The site on this target, a DUF2867 domain-containing protein from Devosia, posed a problem of mixed chemistry: its largely helical surface set aromatic and aliphatic side chains beside arginines and a lysine. A binder had to cover greasy surface while accommodating the charges nearby. All structures and binding outcomes described here were predicted by computation, and none was measured.

Target sequence: MAKAFRYPPDGALMQYYRPGDFLDSQSVPLPHPAPDAAGLTIAIFFNMPGWVHLLLGLRNLLMAPFGLKIGSQADIAPPTLEQINDCSYSGIFAVHSATPAEVILGTNDKHLDFRVSILKDEATDCVSLSTWVRPHNLFGRAYLAGVYPFHRLIVARCLANARKLGLTASN

Starting minibinder, 63 residues: PPPLSSFFSSLFLFFHSLFRLVVEIVKEEIKNNGDDEEELEELEEEVEEIEEDHLEFWLELVQ

The binder met the site with two helices. The first lay against the target's Trp51, Phe150, Leu153 and Arg157, and the second ran along the target's surface from Arg141 to Leu153. Each design was made by mutating the best binder so far, the incumbent, and was judged against it.

The first design changed leucine 18 to valine and phenylalanine 19 to isoleucine. Both original residues touched the target's Phe150, and Phe19 also reached Pro149 and Leu153. Computed binding went down, and the starting design stayed. Ile19 no longer reached Leu153, so reduced hydrophobic coverage was a plausible cause, although the mutations were not separated.

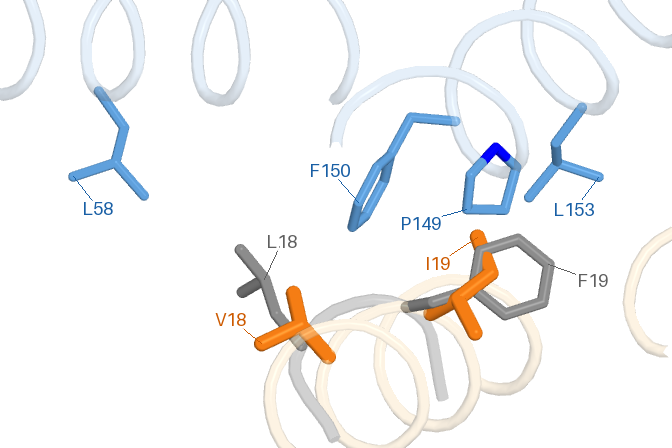
Leucine 18 to valine and phenylalanine 19 to isoleucine, with old side chains gray, new ones orange, and target residues including Pro149, Phe150 and Leu153 blue. Here and below, any dashes link polar atoms that lie close in one sampled model; the discussion ignores those that don't recur across predictions.

Next came isoleucine 30 to methionine and aspartate 35 to tyrosine. Ile30 rested against the target's Arg157, while Asp35, in the binder's loop, had no lasting contact. The design was superior by the score and became the incumbent. Met30 stayed on Arg157, and Tyr35 hydrogen-bonded to the target's Arg157 and Asn161 while leaning on Lys164. Bringing the loop into the interface probably helped, though methionine may have contributed.

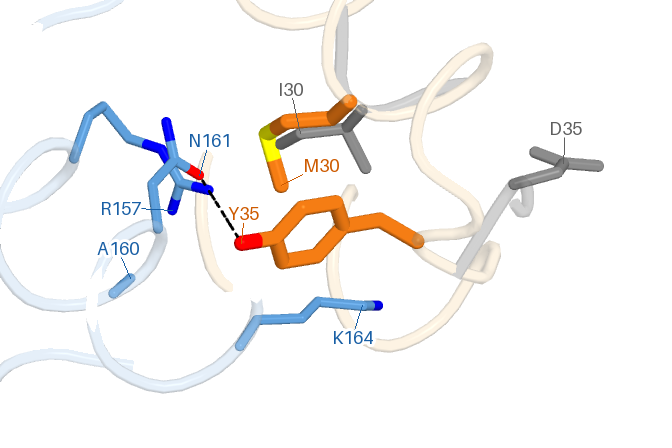
Isoleucine 30 to methionine and aspartate 35 to tyrosine near target Arg157, Asn161 and Lys164, with the old binder overlaid on the new pose.

Valine 26 to aspartate altered a first-helix residue lying against the target's Trp51 and Arg157. This design was predicted to bind more tightly and was carried forward. Asp26 hydrogen-bonded to Trp51 and formed a salt bridge with Arg157, while the binder's Glu29 switched to bonding with the backbone of target Gly50 and Trp51. A short carboxylate seemed well suited to serving both an indole NH and a positive charge.

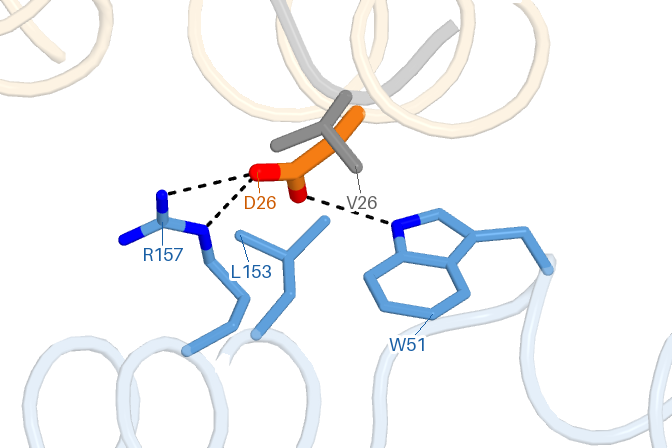
Valine 26 to aspartate beside target Trp51, Leu153 and Arg157.

The following design combined aspartate 26 to asparagine, leucine 43 to phenylalanine, glutamate 46 to methionine and phenylalanine 57 to leucine. Asp26 linked the target's Trp51 and Arg157, Leu43 and Glu46 only grazed the surface, and Phe57 covered target Leu144, Ala145 and Tyr148. The result was a predicted loss. Asn26 hydrogen-bonded to both partners but lacked the salt bridge, and Leu57 held only Tyr148. These costs apparently outweighed new packing at positions 43 and 46.

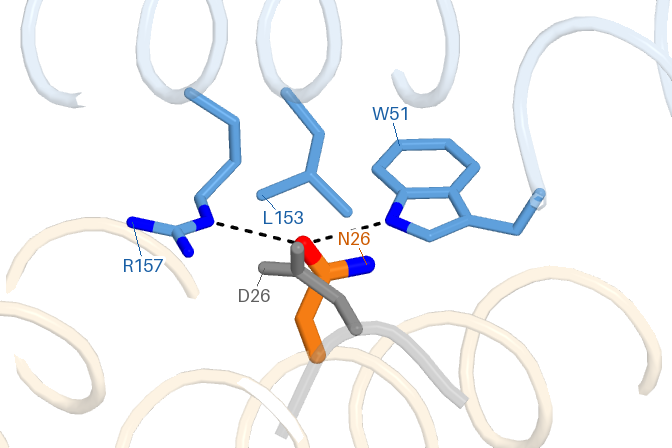
Aspartate 26 to asparagine beside target Trp51, Leu153 and Arg157.

Another design joined phenylalanine 7 to leucine, lysine 31 to isoleucine, glutamate 46 to phenylalanine and phenylalanine 57 to methionine. The first two positions had no stable contacts, Glu46 skimmed the target near Met1 and Ala156, and Phe57 lay on its Leu144, Ala145 and Tyr148. Computed binding went up, and all four mutations entered the incumbent. Phe46 settled against target Met1, Arg152 and Ala156, Met57 kept the old partners, and Leu7 and Ile31 stayed clear. A ring filling underused space at 46 was the likeliest explanation, but it was not isolated.

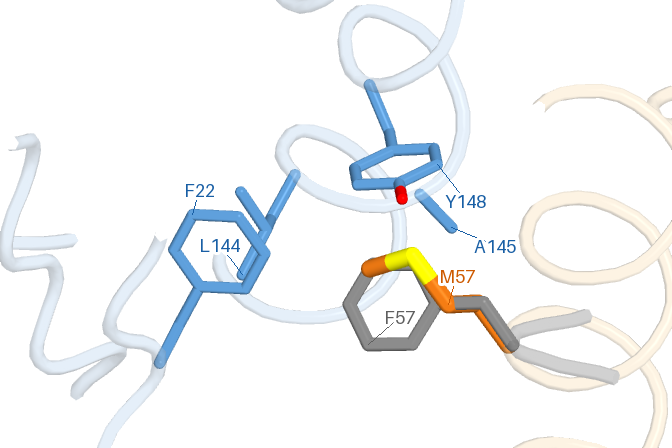
Phenylalanine 57 to methionine near target Phe22, Leu144, Ala145 and Tyr148.

Glutamate 44 to aspartate shortened a second-helix residue with no persistent target contact. Computed binding was essentially unchanged, and the incumbent stood. Asp44 also stayed off the target, consistent with a conservative change outside the interface.

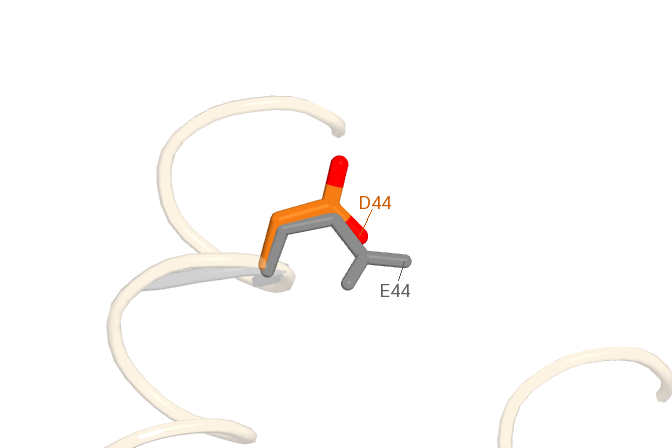
Glutamate 44 to aspartate, with no target residue near enough to draw.

Phenylalanine 8 to leucine was paired with aspartate 26 to threonine. Phe8 touched the target's Leu138, and Asp26 bonded to its Trp51 and Arg157. The pair was inferior by the score. Leu8 lost Leu138, while Thr26 lay against Leu153 and Arg157 without either polar bond. The binder's Glu29 also lost its backbone bonds. Either mutation could have been responsible.

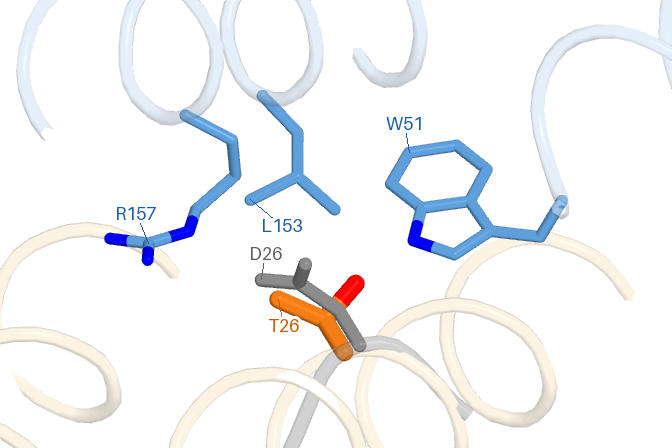
Aspartate 26 to threonine beside target Trp51, Leu153 and Arg157.

Phenylalanine 19 to tyrosine came with leucine 61 to aspartate. Phe19 sat on the target's Pro149, Phe150 and Leu153, and Leu61 on its Arg141 and Ala142. The design was predicted to bind more weakly. Tyr19 kept the same neighbours, but Asp61 only brushed Arg141 and formed no salt bridge. A hydroxyl in greasy surroundings, lost packing at 61, or both may have been the cost.

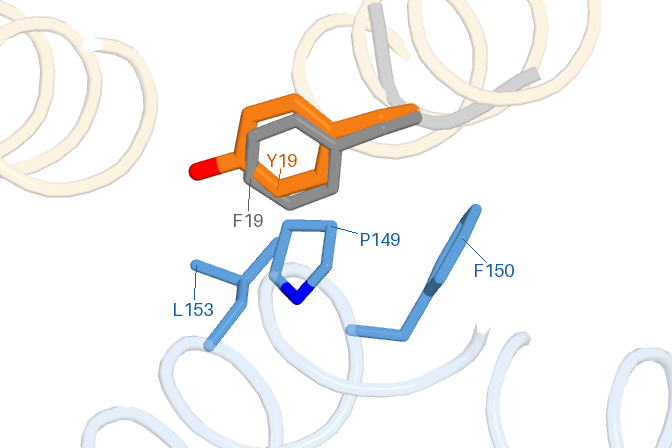
Phenylalanine 19 to tyrosine against target Pro149, Phe150 and Leu153.

Serine 5 to lysine and aspartate 26 to valine changed one residue without a regular partner and one bonded to target Trp51 and Arg157. Computed binding fell. Lys5 found no partner, and Val26 touched both target residues without bonding to them, which made position 26 the more probable cause.

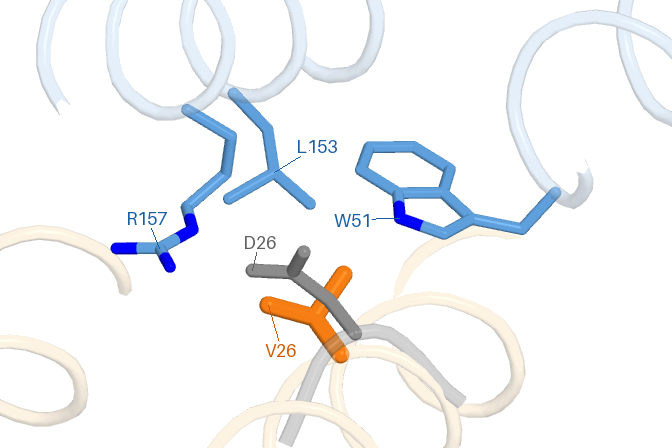
Aspartate 26 to valine beside target Trp51, Leu153 and Arg157.

The next mutations were aspartate 26 to asparagine, methionine 30 to leucine, asparagine 33 to arginine and glutamate 39 to lysine. On the target, Asp26 engaged Trp51 and Arg157, Met30 touched Arg157, Asn33 touched Leu165, and Glu39 paired with Lys164. The predicted loss was large. Asn26 scarcely reached Arg157, Leu30 and Lys39 made no lasting contact, and Arg33 sat close to Arg157. Removing two acids and adding two bases probably set the binder against this positive patch.

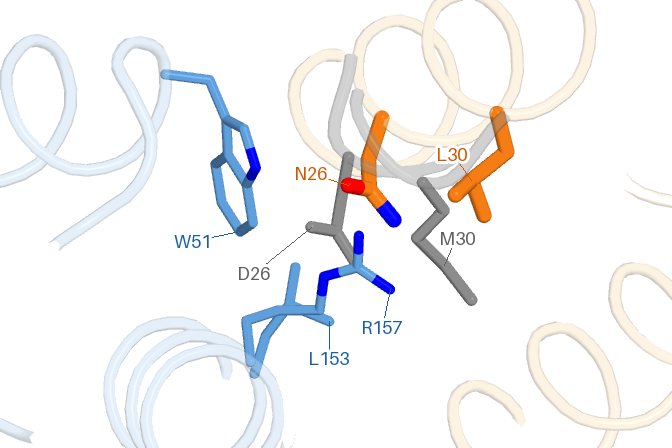
Aspartate 26 to asparagine and methionine 30 to leucine near target Trp51, Leu153 and Arg157.

Glutamate 39 to aspartate shortened the acid paired with the target's Lys164. It was about level by the score and was not adopted. Asp39 lost the salt bridge and only grazed target Met1, suggesting that this ion pair contributed little.

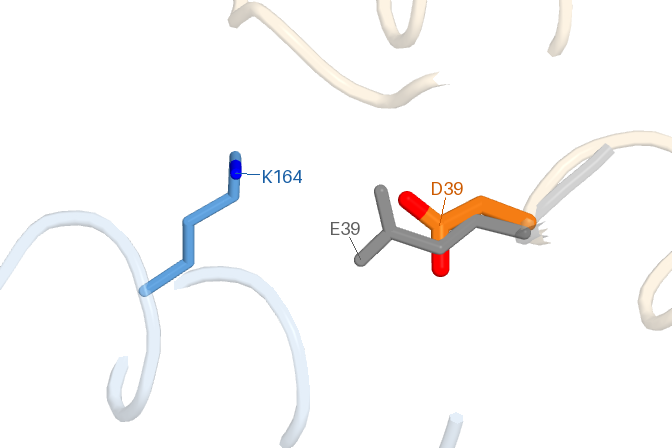
Glutamate 39 to aspartate near target Lys164.

Leucine 18 to phenylalanine enlarged a residue resting on the target's Phe150. Predicted binding hardly moved, so leucine stayed. The ring also reached target Leu55 and Leu58, and the contacts did not explain why this brought no benefit.

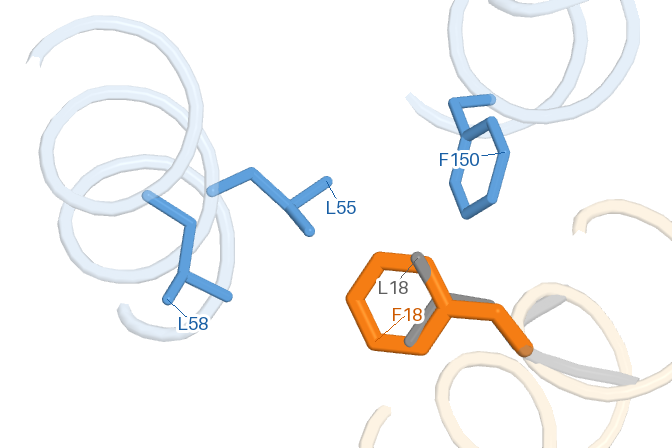
Leucine 18 to phenylalanine among target Leu55, Leu58 and Phe150.

Phenylalanine 15 to valine shrank a residue lying over the target's Gly146 and Phe150. Computed binding held about steady, and the incumbent was retained. Val15 kept both contacts, so the ring appeared dispensable.

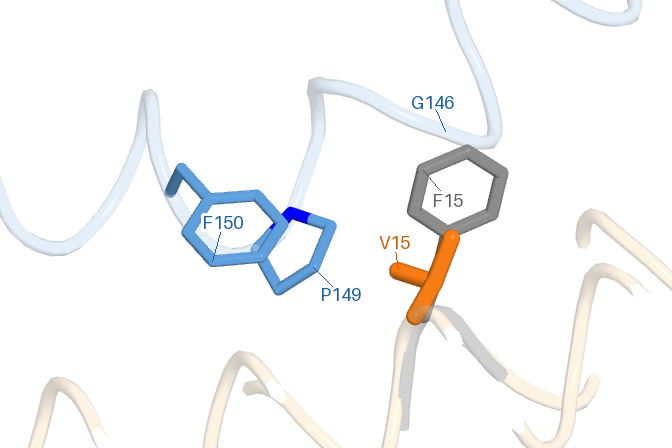
Phenylalanine 15 to valine near target Gly146, Pro149 and Phe150.

Aspartate 26 to leucine put a similarly shaped hydrocarbon in place of the acid bonded to target Trp51 and Arg157. The design was far inferior by the score. Leu26 touched the same residues but made neither polar bond, and the binder's Ile25 lost contact with Trp51. Occupying the space was evidently not enough when the neighbouring polar groups lost their partner.

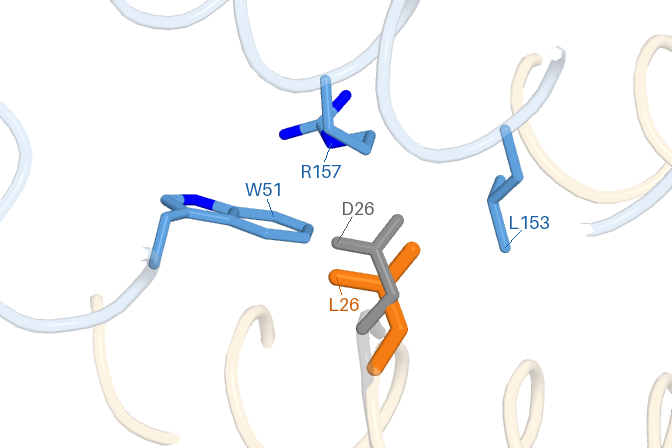
Aspartate 26 to leucine beside target Trp51, Leu153 and Arg157.

Aspartate 26 to valine, made alone, returned the starting residue to the spot between target Trp51 and Arg157. Computed binding went down. Val26 preserved the packing, but the hydrogen bond and salt bridge disappeared, as did the bonds from binder Glu29 to the target backbone. The loss was milder than with leucine, perhaps because valine was easier to accommodate.

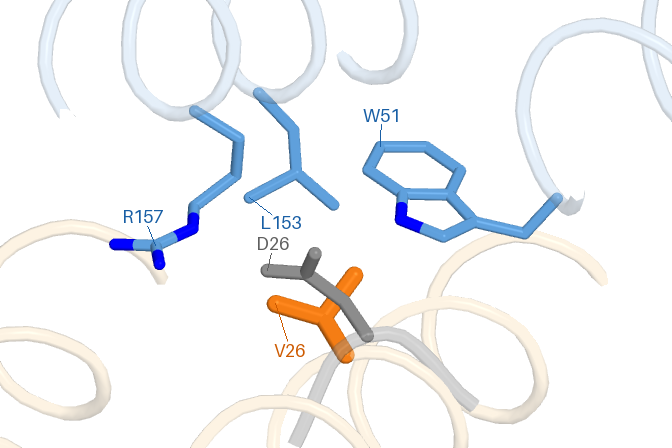
Aspartate 26 to valine with target Trp51, Leu153 and Arg157.

A further design combined aspartate 26 to valine, tyrosine 35 to aspartate, phenylalanine 46 to glutamate and methionine 57 to phenylalanine. On the target, Asp26 held Trp51 and Arg157; Tyr35 held Ala160, Asn161 and Lys164; Phe46 covered Met1, Arg152 and Ala156; and Met57 covered Leu144, Ala145 and Tyr148. It was predicted to bind far more weakly. Val26 lacked the polar bonds, Asp35 offered only a salt bridge to Lys164, and Glu46 made glancing contact. Phe57 kept its partners, so the other three mutations probably accounted for the drop.

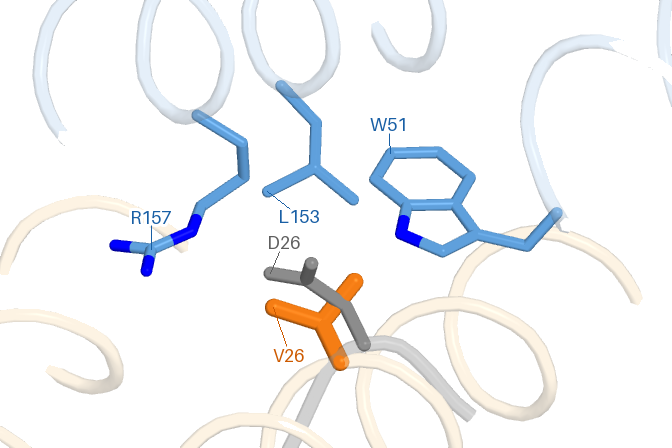
Aspartate 26 to valine near target Trp51, Leu153 and Arg157.

Phenylalanine 15 to leucine was combined with tyrosine 35 to arginine, glutamate 49 to isoleucine and glutamate 60 to aspartate. Phe15 touched the target's Gly146 and Phe150, Tyr35 bonded to its Ala160 and Asn161, Glu49 paired with its Arg152, and Glu60 grazed its Arg141. Computed binding fell sharply. Arg35 lost the hydrogen bonds and placed positive charge beside target Lys164, Ile49 gave up the salt bridge, and Leu15 lost Phe150. Poorer charge matching and a loosened loop were plausible causes.

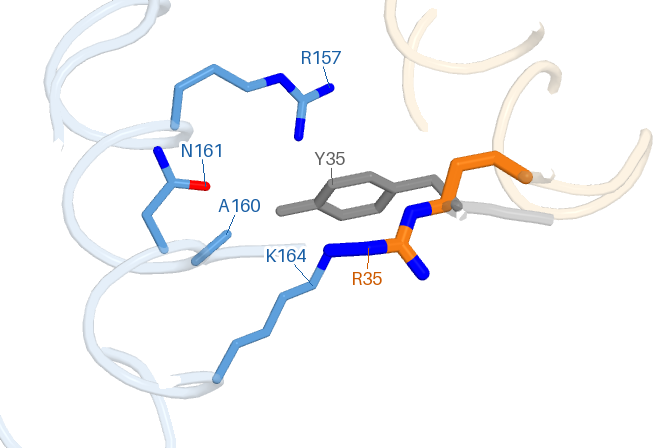
Tyrosine 35 to arginine near target Arg157, Ala160, Asn161 and Lys164.

The best design overall was the fifth, which carried Leu7, Asp26, Met30, Ile31, Tyr35, Phe46 and Met57. It was far superior to the start by the score, and its interface was predicted with confidence.

Its sequence: PPPLSSLFSSLFLFFHSLFRLVVEIDKEEMINNGYDEEELEELEEFVEEIEEDHLEMWLELVQ

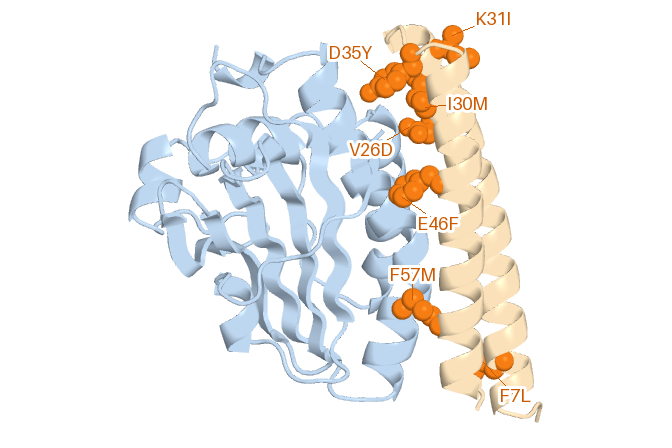
The whole final complex, with the target pale blue, the binder pale orange, and side chains that differ from the start as orange spheres.

The predictions favored a hydrophobic interface with well-placed acids. The firmest evidence was for aspartate at binder position 26, linking the target's Trp51 and Arg157, with Glu29 bonding to the nearby target backbone. Tyrosine at 35, against target Ala160, Asn161 and Lys164, and phenylalanine at 46, against target Met1, Arg152 and Ala156, were also favored, though only tested alongside other mutations. The same caution applied to keeping the binder's Phe19 on the patch around target Phe150 and its Leu61 against target Arg141 and Ala142. Binder positions 15 and 18 tolerated some change in hydrophobic size, and 39 and 44 accepted a shorter acid. The predictions argued against an uncharged residue at 26 and, less directly, against smaller or more polar residues at 19 and positive charges facing the target's Arg157 and Lys164.